# Mutating a minibinder against an AMP-binding enzyme domain

The target is an AMP-binding enzyme C-terminal domain-containing protein from Paracoccaceae.

Target sequence: MGSTYREALLNQDIYAEGTHLRTGDLGRLDADKFLFITGRAKDLIIRGGHNVDPLMIEDAIMRHPLVGYAGAIGQPDARAGEVPCVYVELIEGAKLTSAELMTFAEAEISDVAALPKYIEILPSLPKTVVGKVFKPDLRRMAITRVFDHALASAALGAQVKAVIESQDRGLVAQITYSRTSSAVQFTKDIPDIHQVLKDFLVRWEVIDHKL

Starting minibinder: MSREERREARKMRDYLERIARQHNRGELEEMLRNIPLPRLRKFLGLPPSTSEEETIREAIRYLRERGVIQ

The two are predicted to dock like this:
Amino acid sequence: MGSTYREALLNQDIYAEGTHLRTGDLGRLDADKFLFITGRAKDLIIRGGHNVDPLMIEDAIMRHPLVGYAGAIGQPDARAGEVPCVYVELIEGAKLTSAELMTFAEAEISDVAALPKYIEILPSLPKTVVGKVFKPDLRRMAITRVFDHALASAALGAQVKAVIESQDRGLVAQITYSRTSSAVQFTKDIPDIHQVLKDFLVRWEVIDHKL
Amino acid sequence: MSREERREARKMRDYLERIARQHNRGELEEMLRNIPLPRLRKFLGLPPSTSEEETIREAIRYLRERGVIQ
Repeated sequence: MGSTYREALLNQDIYAEGTHLRTGDLGRLDADKFLFITGRAKDLIIRGGHNVDPLMIEDAIMRHPLVGYAGAIGQPDARAGEVPCVYVELIEGAKLTSAELMTFAEAEISDVAALPKYIEILPSLPKTVVGKVFKPDLRRMAITRVFDHALASAALGAQVKAVIESQDRGLVAQITYSRTSSAVQFTKDIPDIHQVLKDFLVRWEVIDHKL
Repeated sequence: MSREERREARKMRDYLERIARQHNRGELEEMLRNIPLPRLRKFLGLPPSTSEEETIREAIRYLRERGVIQ
């Protein structure tokens, strides 16, 4: 039982968003087609129902001679589900701004759906022991940034304390009150926090819930 | 030259031509200073001891010879 390459990618994009792949976990030994699709399912970026391959984004960014590493991931977006986000590490001794790199990306990426919503240059990217970019940490950073911005934009004294991996729920953002608030005000703000965060696909929970 | 070295040289060439077309001379020289000197020297075929100022002059000469700038 094989689906076409295109159909399998679409199905895995849906499962990669928040569920385990049951039958789609066919293992590499069945066919190169299934191994290829399985190996990339969790990395696909789903923007408004469209599959965006992070490798295409990374390849475009890596055409810049001052870029040493690039990691493209989906950041949460209340309207699209996810939008592309890129973290970059420059080669040693190089100087480049995020704005300059965004301009470069605009010239190199013709597919509007693949154009990054956000580019950030870091002193170093998180990496695995074998030296590959470690995307789970980038996803945690992106969730924190997006949620903190949304909460601050709504004038709520709430922030992300941590993004944790839950066996049943995937990544979960843990929300607490910020220095500009208190435990009492935070409890009163929980309904507003819900309204701000409800349209994001990433789950969240409050961690100061004694009340 | 290896395939990887040719690829890296093409990336640097394309970048230099892009910034040269998009910026005036003063801006271009500032952007050239953002390139690590060892990488720019290697691309231009310059000795490792070449000063920063001479390296920038040689980059400008390279771009002029290619017809990208006056």

Every structure and binding outcome here is computed, not measured.

## Step 1: P36V

Problem: Does P36V strengthen or weaken the predicted complex?

Solution: It weakens it greatly. In the binder loop after helix 2, P36 rests against the target's I91, G93 and A94. With valine, the binder has no reliable placement. Both side chains are small and nonpolar, so proline's ring may matter for holding the loop in shape.

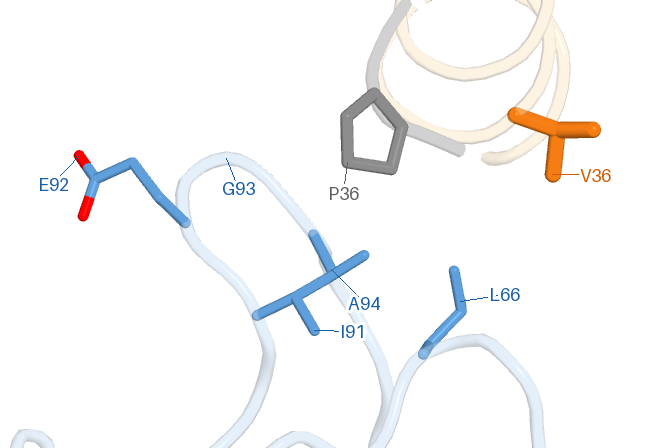
P36V overlaid on the earlier pose near target I91, G93 and A94, with the old side chain gray, the new one orange and target residues blue. The close-ups each come from a single predicted structure, whose polar contacts are dashed; only those that persist from model to model count as bonds in the text.

## Step 2: P36Y

Problem: Does P36Y push the binder's expected affinity up or down?

Solution: Far down. Again the binder's position becomes uncertain. Tyrosine offers more surface, but it frees the backbone and may be too bulky for the close approach to target G93 and A94.

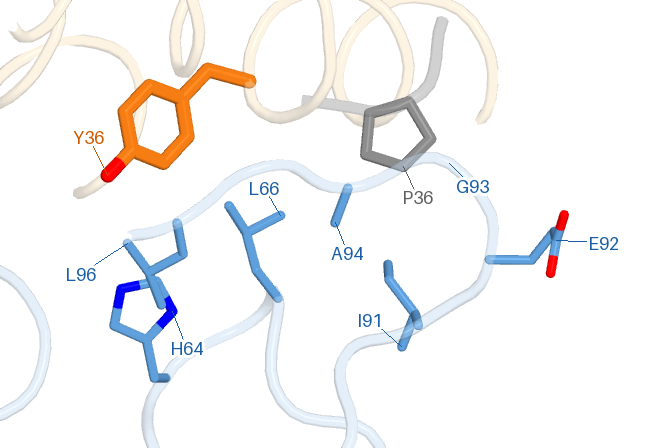
P36Y overlaid on the earlier pose beside target L66, I91, G93 and A94.

## Step 3: R18G

Problem: Is predicted binding preserved, improved or reduced after R18G?

Solution: Sharply reduced. From binder helix 1, R18 lies against target F104 and forms a salt bridge with target E108. Glycine can do neither and may also loosen the helix, which could explain why no convincing complex emerges.

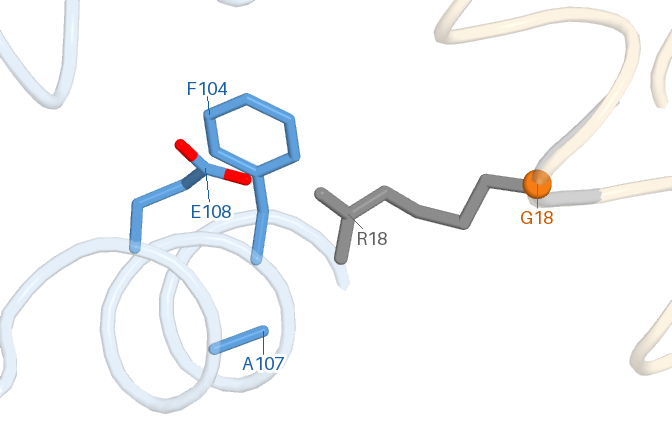
R18G overlaid on the earlier pose, facing target F104, A107 and E108.

## Step 4: N34D

Problem: Is the modelled complex stronger or weaker with N34D?

Solution: Much weaker. N34, at the end of binder helix 2, leans on target K95, and their backbones share a hydrogen bond. Aspartate might seem a natural partner for lysine, yet the variant finds no dependable fit. The contacts don't explain why.

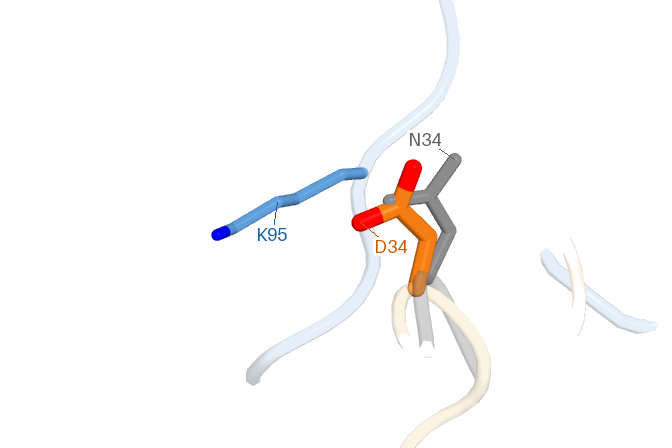
N34D overlaid on the earlier pose next to target K95.

## Step 5: A9R

Problem: Which way does A9R move the predicted affinity?

Solution: Up, so A9R enters the working design. Neither alanine nor arginine makes a lasting target contact from this spot on helix 1. The benefit may be indirect, perhaps through overall charge.

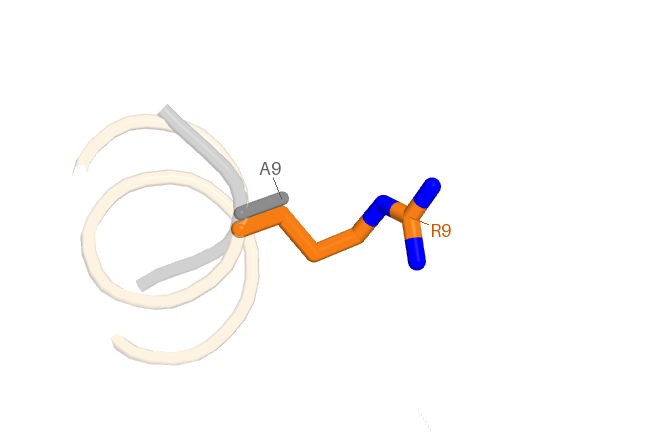
A9R, with no target residue close enough to draw.

## Step 6: K11I and N34G

Problem: Do K11I and N34G together preserve, improve or reduce computed binding?

Solution: They reduce it, and neither is kept. On binder helix 1, K11 hydrogen-bonds to the backbone of target M62 and touches target R63 and P65. Isoleucine, lacking lysine's reach and amino group, retains only P65. Binder G34 keeps the backbone hydrogen bond to target K95 but loses the packing.

Elsewhere, binder M12 loses target P65, while binder M31 picks up target E100. Either mutation could be responsible for the decline.

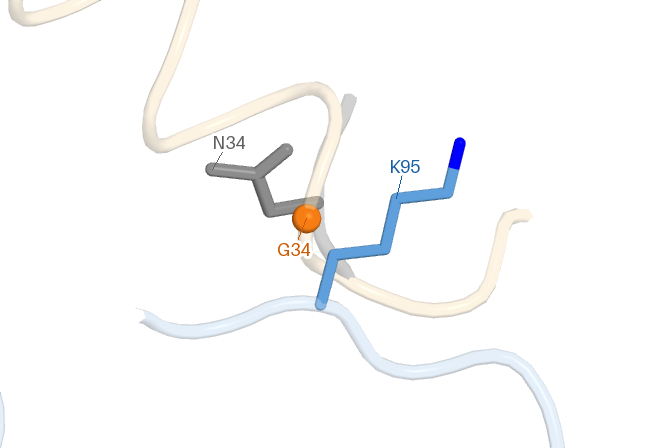
N34G beside target K95.

## Step 7: R10E and D14N

Problem: Does pairing R10E with D14N strengthen or weaken the predicted complex?

Solution: It strengthens it, and both join the working design. Neither helix 1 position steadily touches the target before or after, so contacts offer no explanation, and neither mutation can take the credit alone.

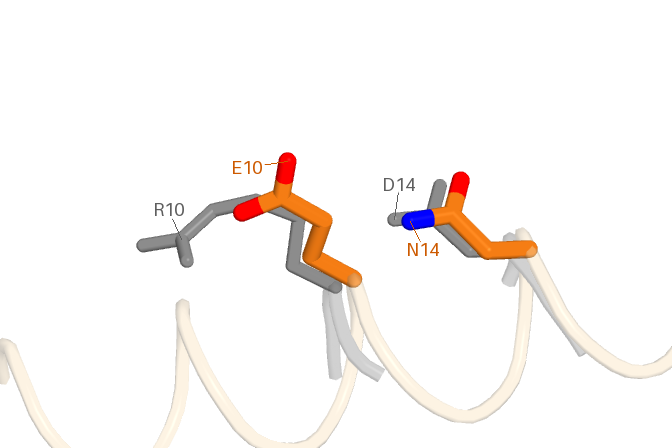
R10E and D14N, with no target residue near enough to show.

## Step 8: K11S and Y15I

Problem: Does expected affinity rise or fall with K11S and Y15I?

Solution: It falls steeply. Binder K11 reaches target M62, R63 and P65, while Y15, a helical turn away, covers target H64 and P65. The variant cannot be placed with confidence. Serine is probably too short and isoleucine lacks a flat ring, but their effects can't be separated here.

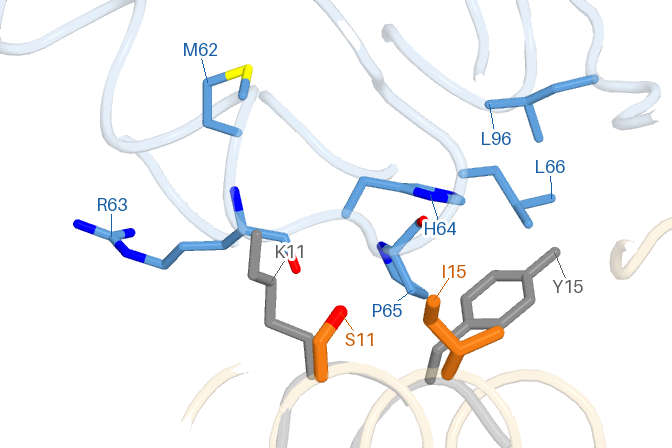
K11S and Y15I overlaid on the earlier pose along target M62, R63, H64 and P65.

## Step 9: E30R

Problem: Following E30R, is modelled binding preserved, improved or reduced?

Solution: Improved, and the mutation carries forward. E30 on binder helix 2 has no steady target partner, whereas R30 forms a salt bridge with target E100. The gain likely comes from offering that acid a long, positive side chain in place of a like charge.

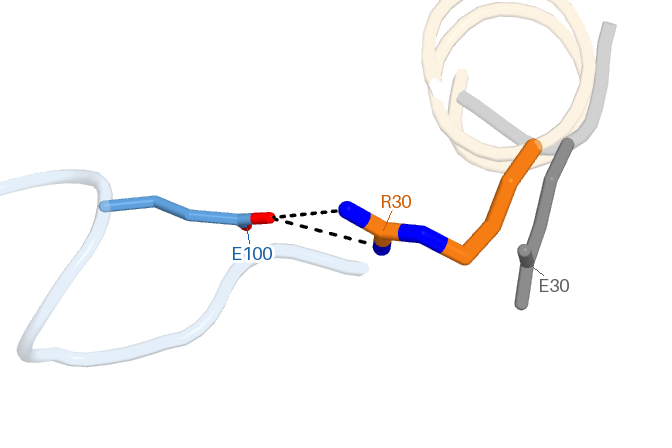
E30R with target E100.

## Step 10: Y15N and R18L

Problem: Do Y15N and R18L make the computed complex stronger or weaker?

Solution: Far weaker, with no trustworthy binding arrangement. The binder gives up both the ring that meets target H64 and P65 and the arginine that meets target F104 and E108. Leucine alone might be tolerated, but this pair can't tell us.

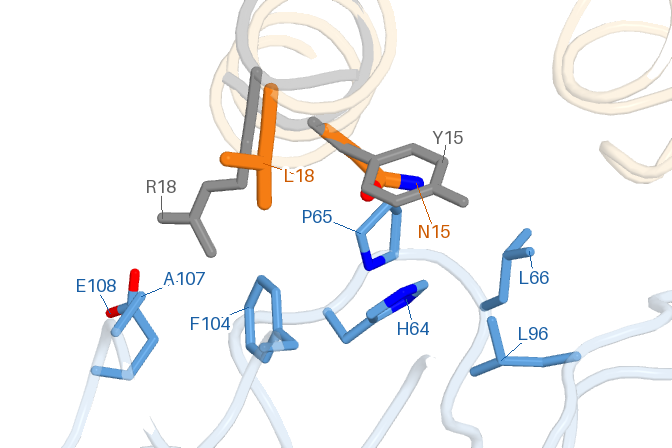
Y15N and R18L overlaid on the earlier pose near target H64, P65, F104 and E108.

## Step 11: P36N

Problem: Does P36N send predicted affinity up or down?

Solution: Down, by a lot. Proline's fit against target I91, G93 and A94 gives way to an uncertain placement. Branched, aromatic and polar replacements have now all fared badly, suggesting that this loop depends on proline's particular shape and rigidity.

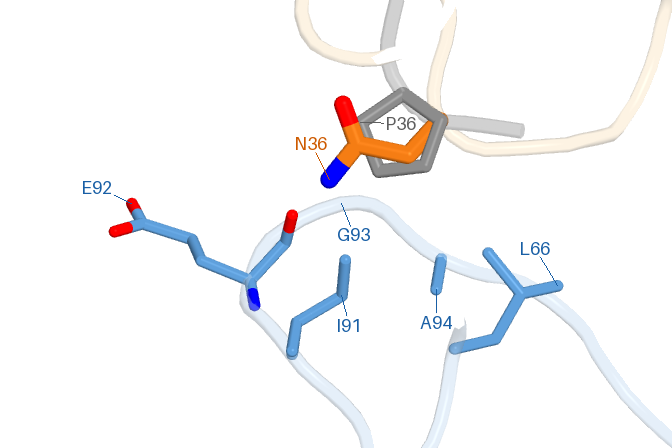
P36N overlaid on the earlier pose by target I91, G93 and A94.

## Step 12: R18F

Problem: Is binding expected to hold, improve or decline with R18F?

Solution: It improves, and F18 joins the working design. The salt bridge to target E108 goes, but the new ring lies across T103, F104 and A107 on a target helix. Binder Y15 also gains target F104, and binder M31 gains target E100. Covering this largely nonpolar patch seems worth more than the charge pair.

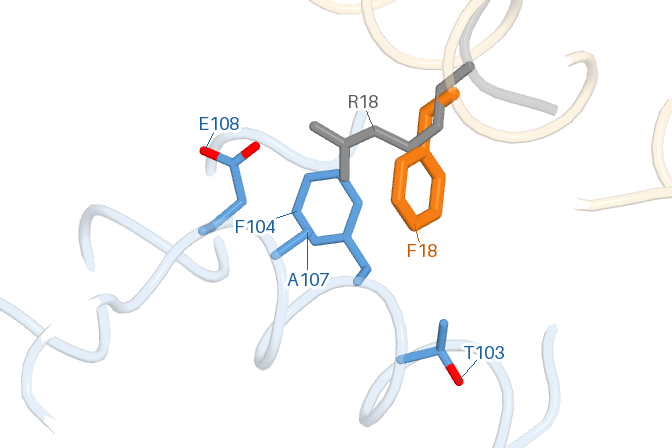
R18F among target T103, F104, A107 and E108.

## Step 13: Y15M

Problem: Does Y15M strengthen or weaken the modelled complex?

Solution: It weakens it severely. Binder Y15 now spans target H64, P65 and F104, and with methionine the docking becomes unreliable. This single mutation suggests that hydrophobicity is not enough, as a flexible chain may be a poor substitute for a broad, rigid ring.

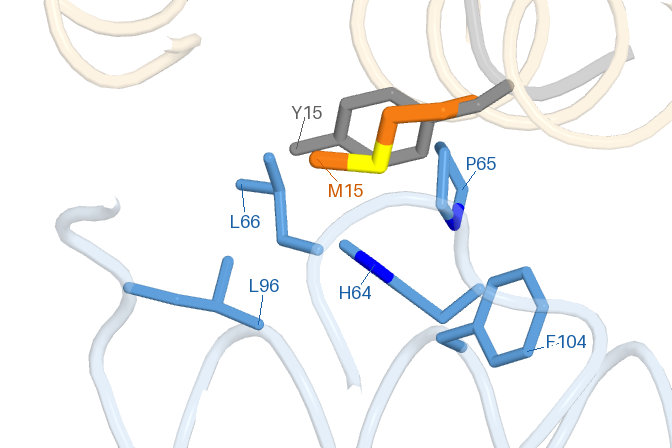
Y15M near target H64, P65 and F104.

## Step 14: F18H

Problem: Does F18H raise or lower the computed affinity?

Solution: It lowers it. Where phenylalanine covers target T103, F104 and A107, histidine only grazes A107, and binder Y15 loses target F104. The smaller, more polar ring is probably a poorer match for this patch.

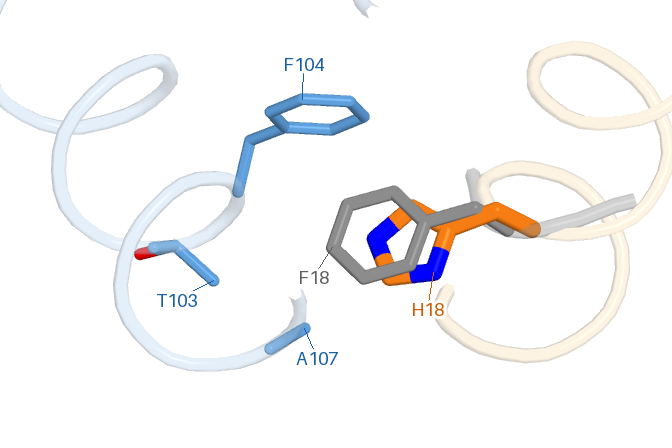
F18H facing target T103, F104 and A107.

## Step 15: Q22K

Problem: Is predicted binding preserved, improved or reduced by Q22K?

Solution: Roughly preserved, and the working design keeps Q22. From helix 1, glutamine and lysine both just brush target T103, so the added charge appears to matter little at this edge of the interface.

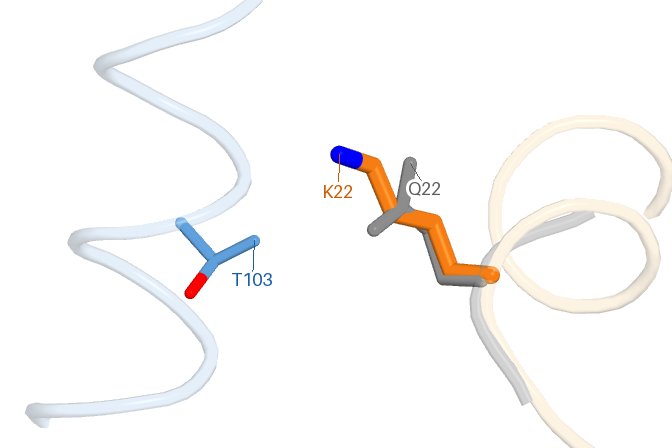
Q22K beside target T103.

## Step 16: N14E

Problem: Does N14E leave the predicted complex stronger or weaker?

Solution: Much weaker, so N14 stays. Neither residue holds a steady target contact, leaving the cause unclear. Negative charge may be unwelcome at this helix 1 position, which would fit step 7, although D14N was never tried alone.

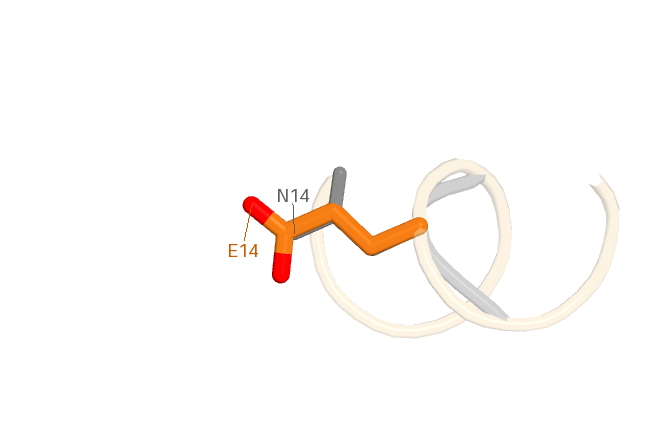
N14E, with no target residue within drawing range.

## What this target wants

The best design comes from step 12 and carries A9R, R10E, D14N, R18F and E30R. It is predicted to bind far better than the starting design, with a confidently modelled interface.

Final sequence: MSREERREREKMRNYLEFIARQHNRGELERMLRNIPLPRLRKFLGLPPSTSEEETIREAIRYLRERGVIQ

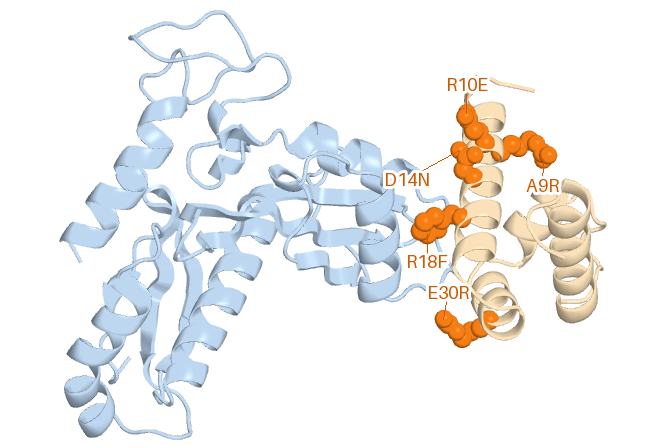
The final complex, with the target pale blue, the binder pale orange and side chains that differ from the start as orange spheres.

The predictions favor aromatic side chains on binder helix 1: tyrosine at 15 against target H64, P65 and F104, and phenylalanine at 18 over target T103, F104 and A107. They also favor proline at binder position 36, against target I91, G93 and A94, and arginine at binder position 30, opposite target E100.

Binder K11 and N34 supply hydrogen bonds to the target backbone at M62 and K95 and look worth keeping, although K11 was only changed alongside other mutations. Binder M12, M31, I35 and R39 add packing against target P65, E100, L66 and I91 respectively, but their alternatives are untested.

On the binder, the predictions argue against replacing P36 or Y15, putting glycine or histidine at 18, and introducing aspartate at 34 or glutamate at 14. Positions without direct contacts deserve attention too, since mutations there move predicted binding in both directions.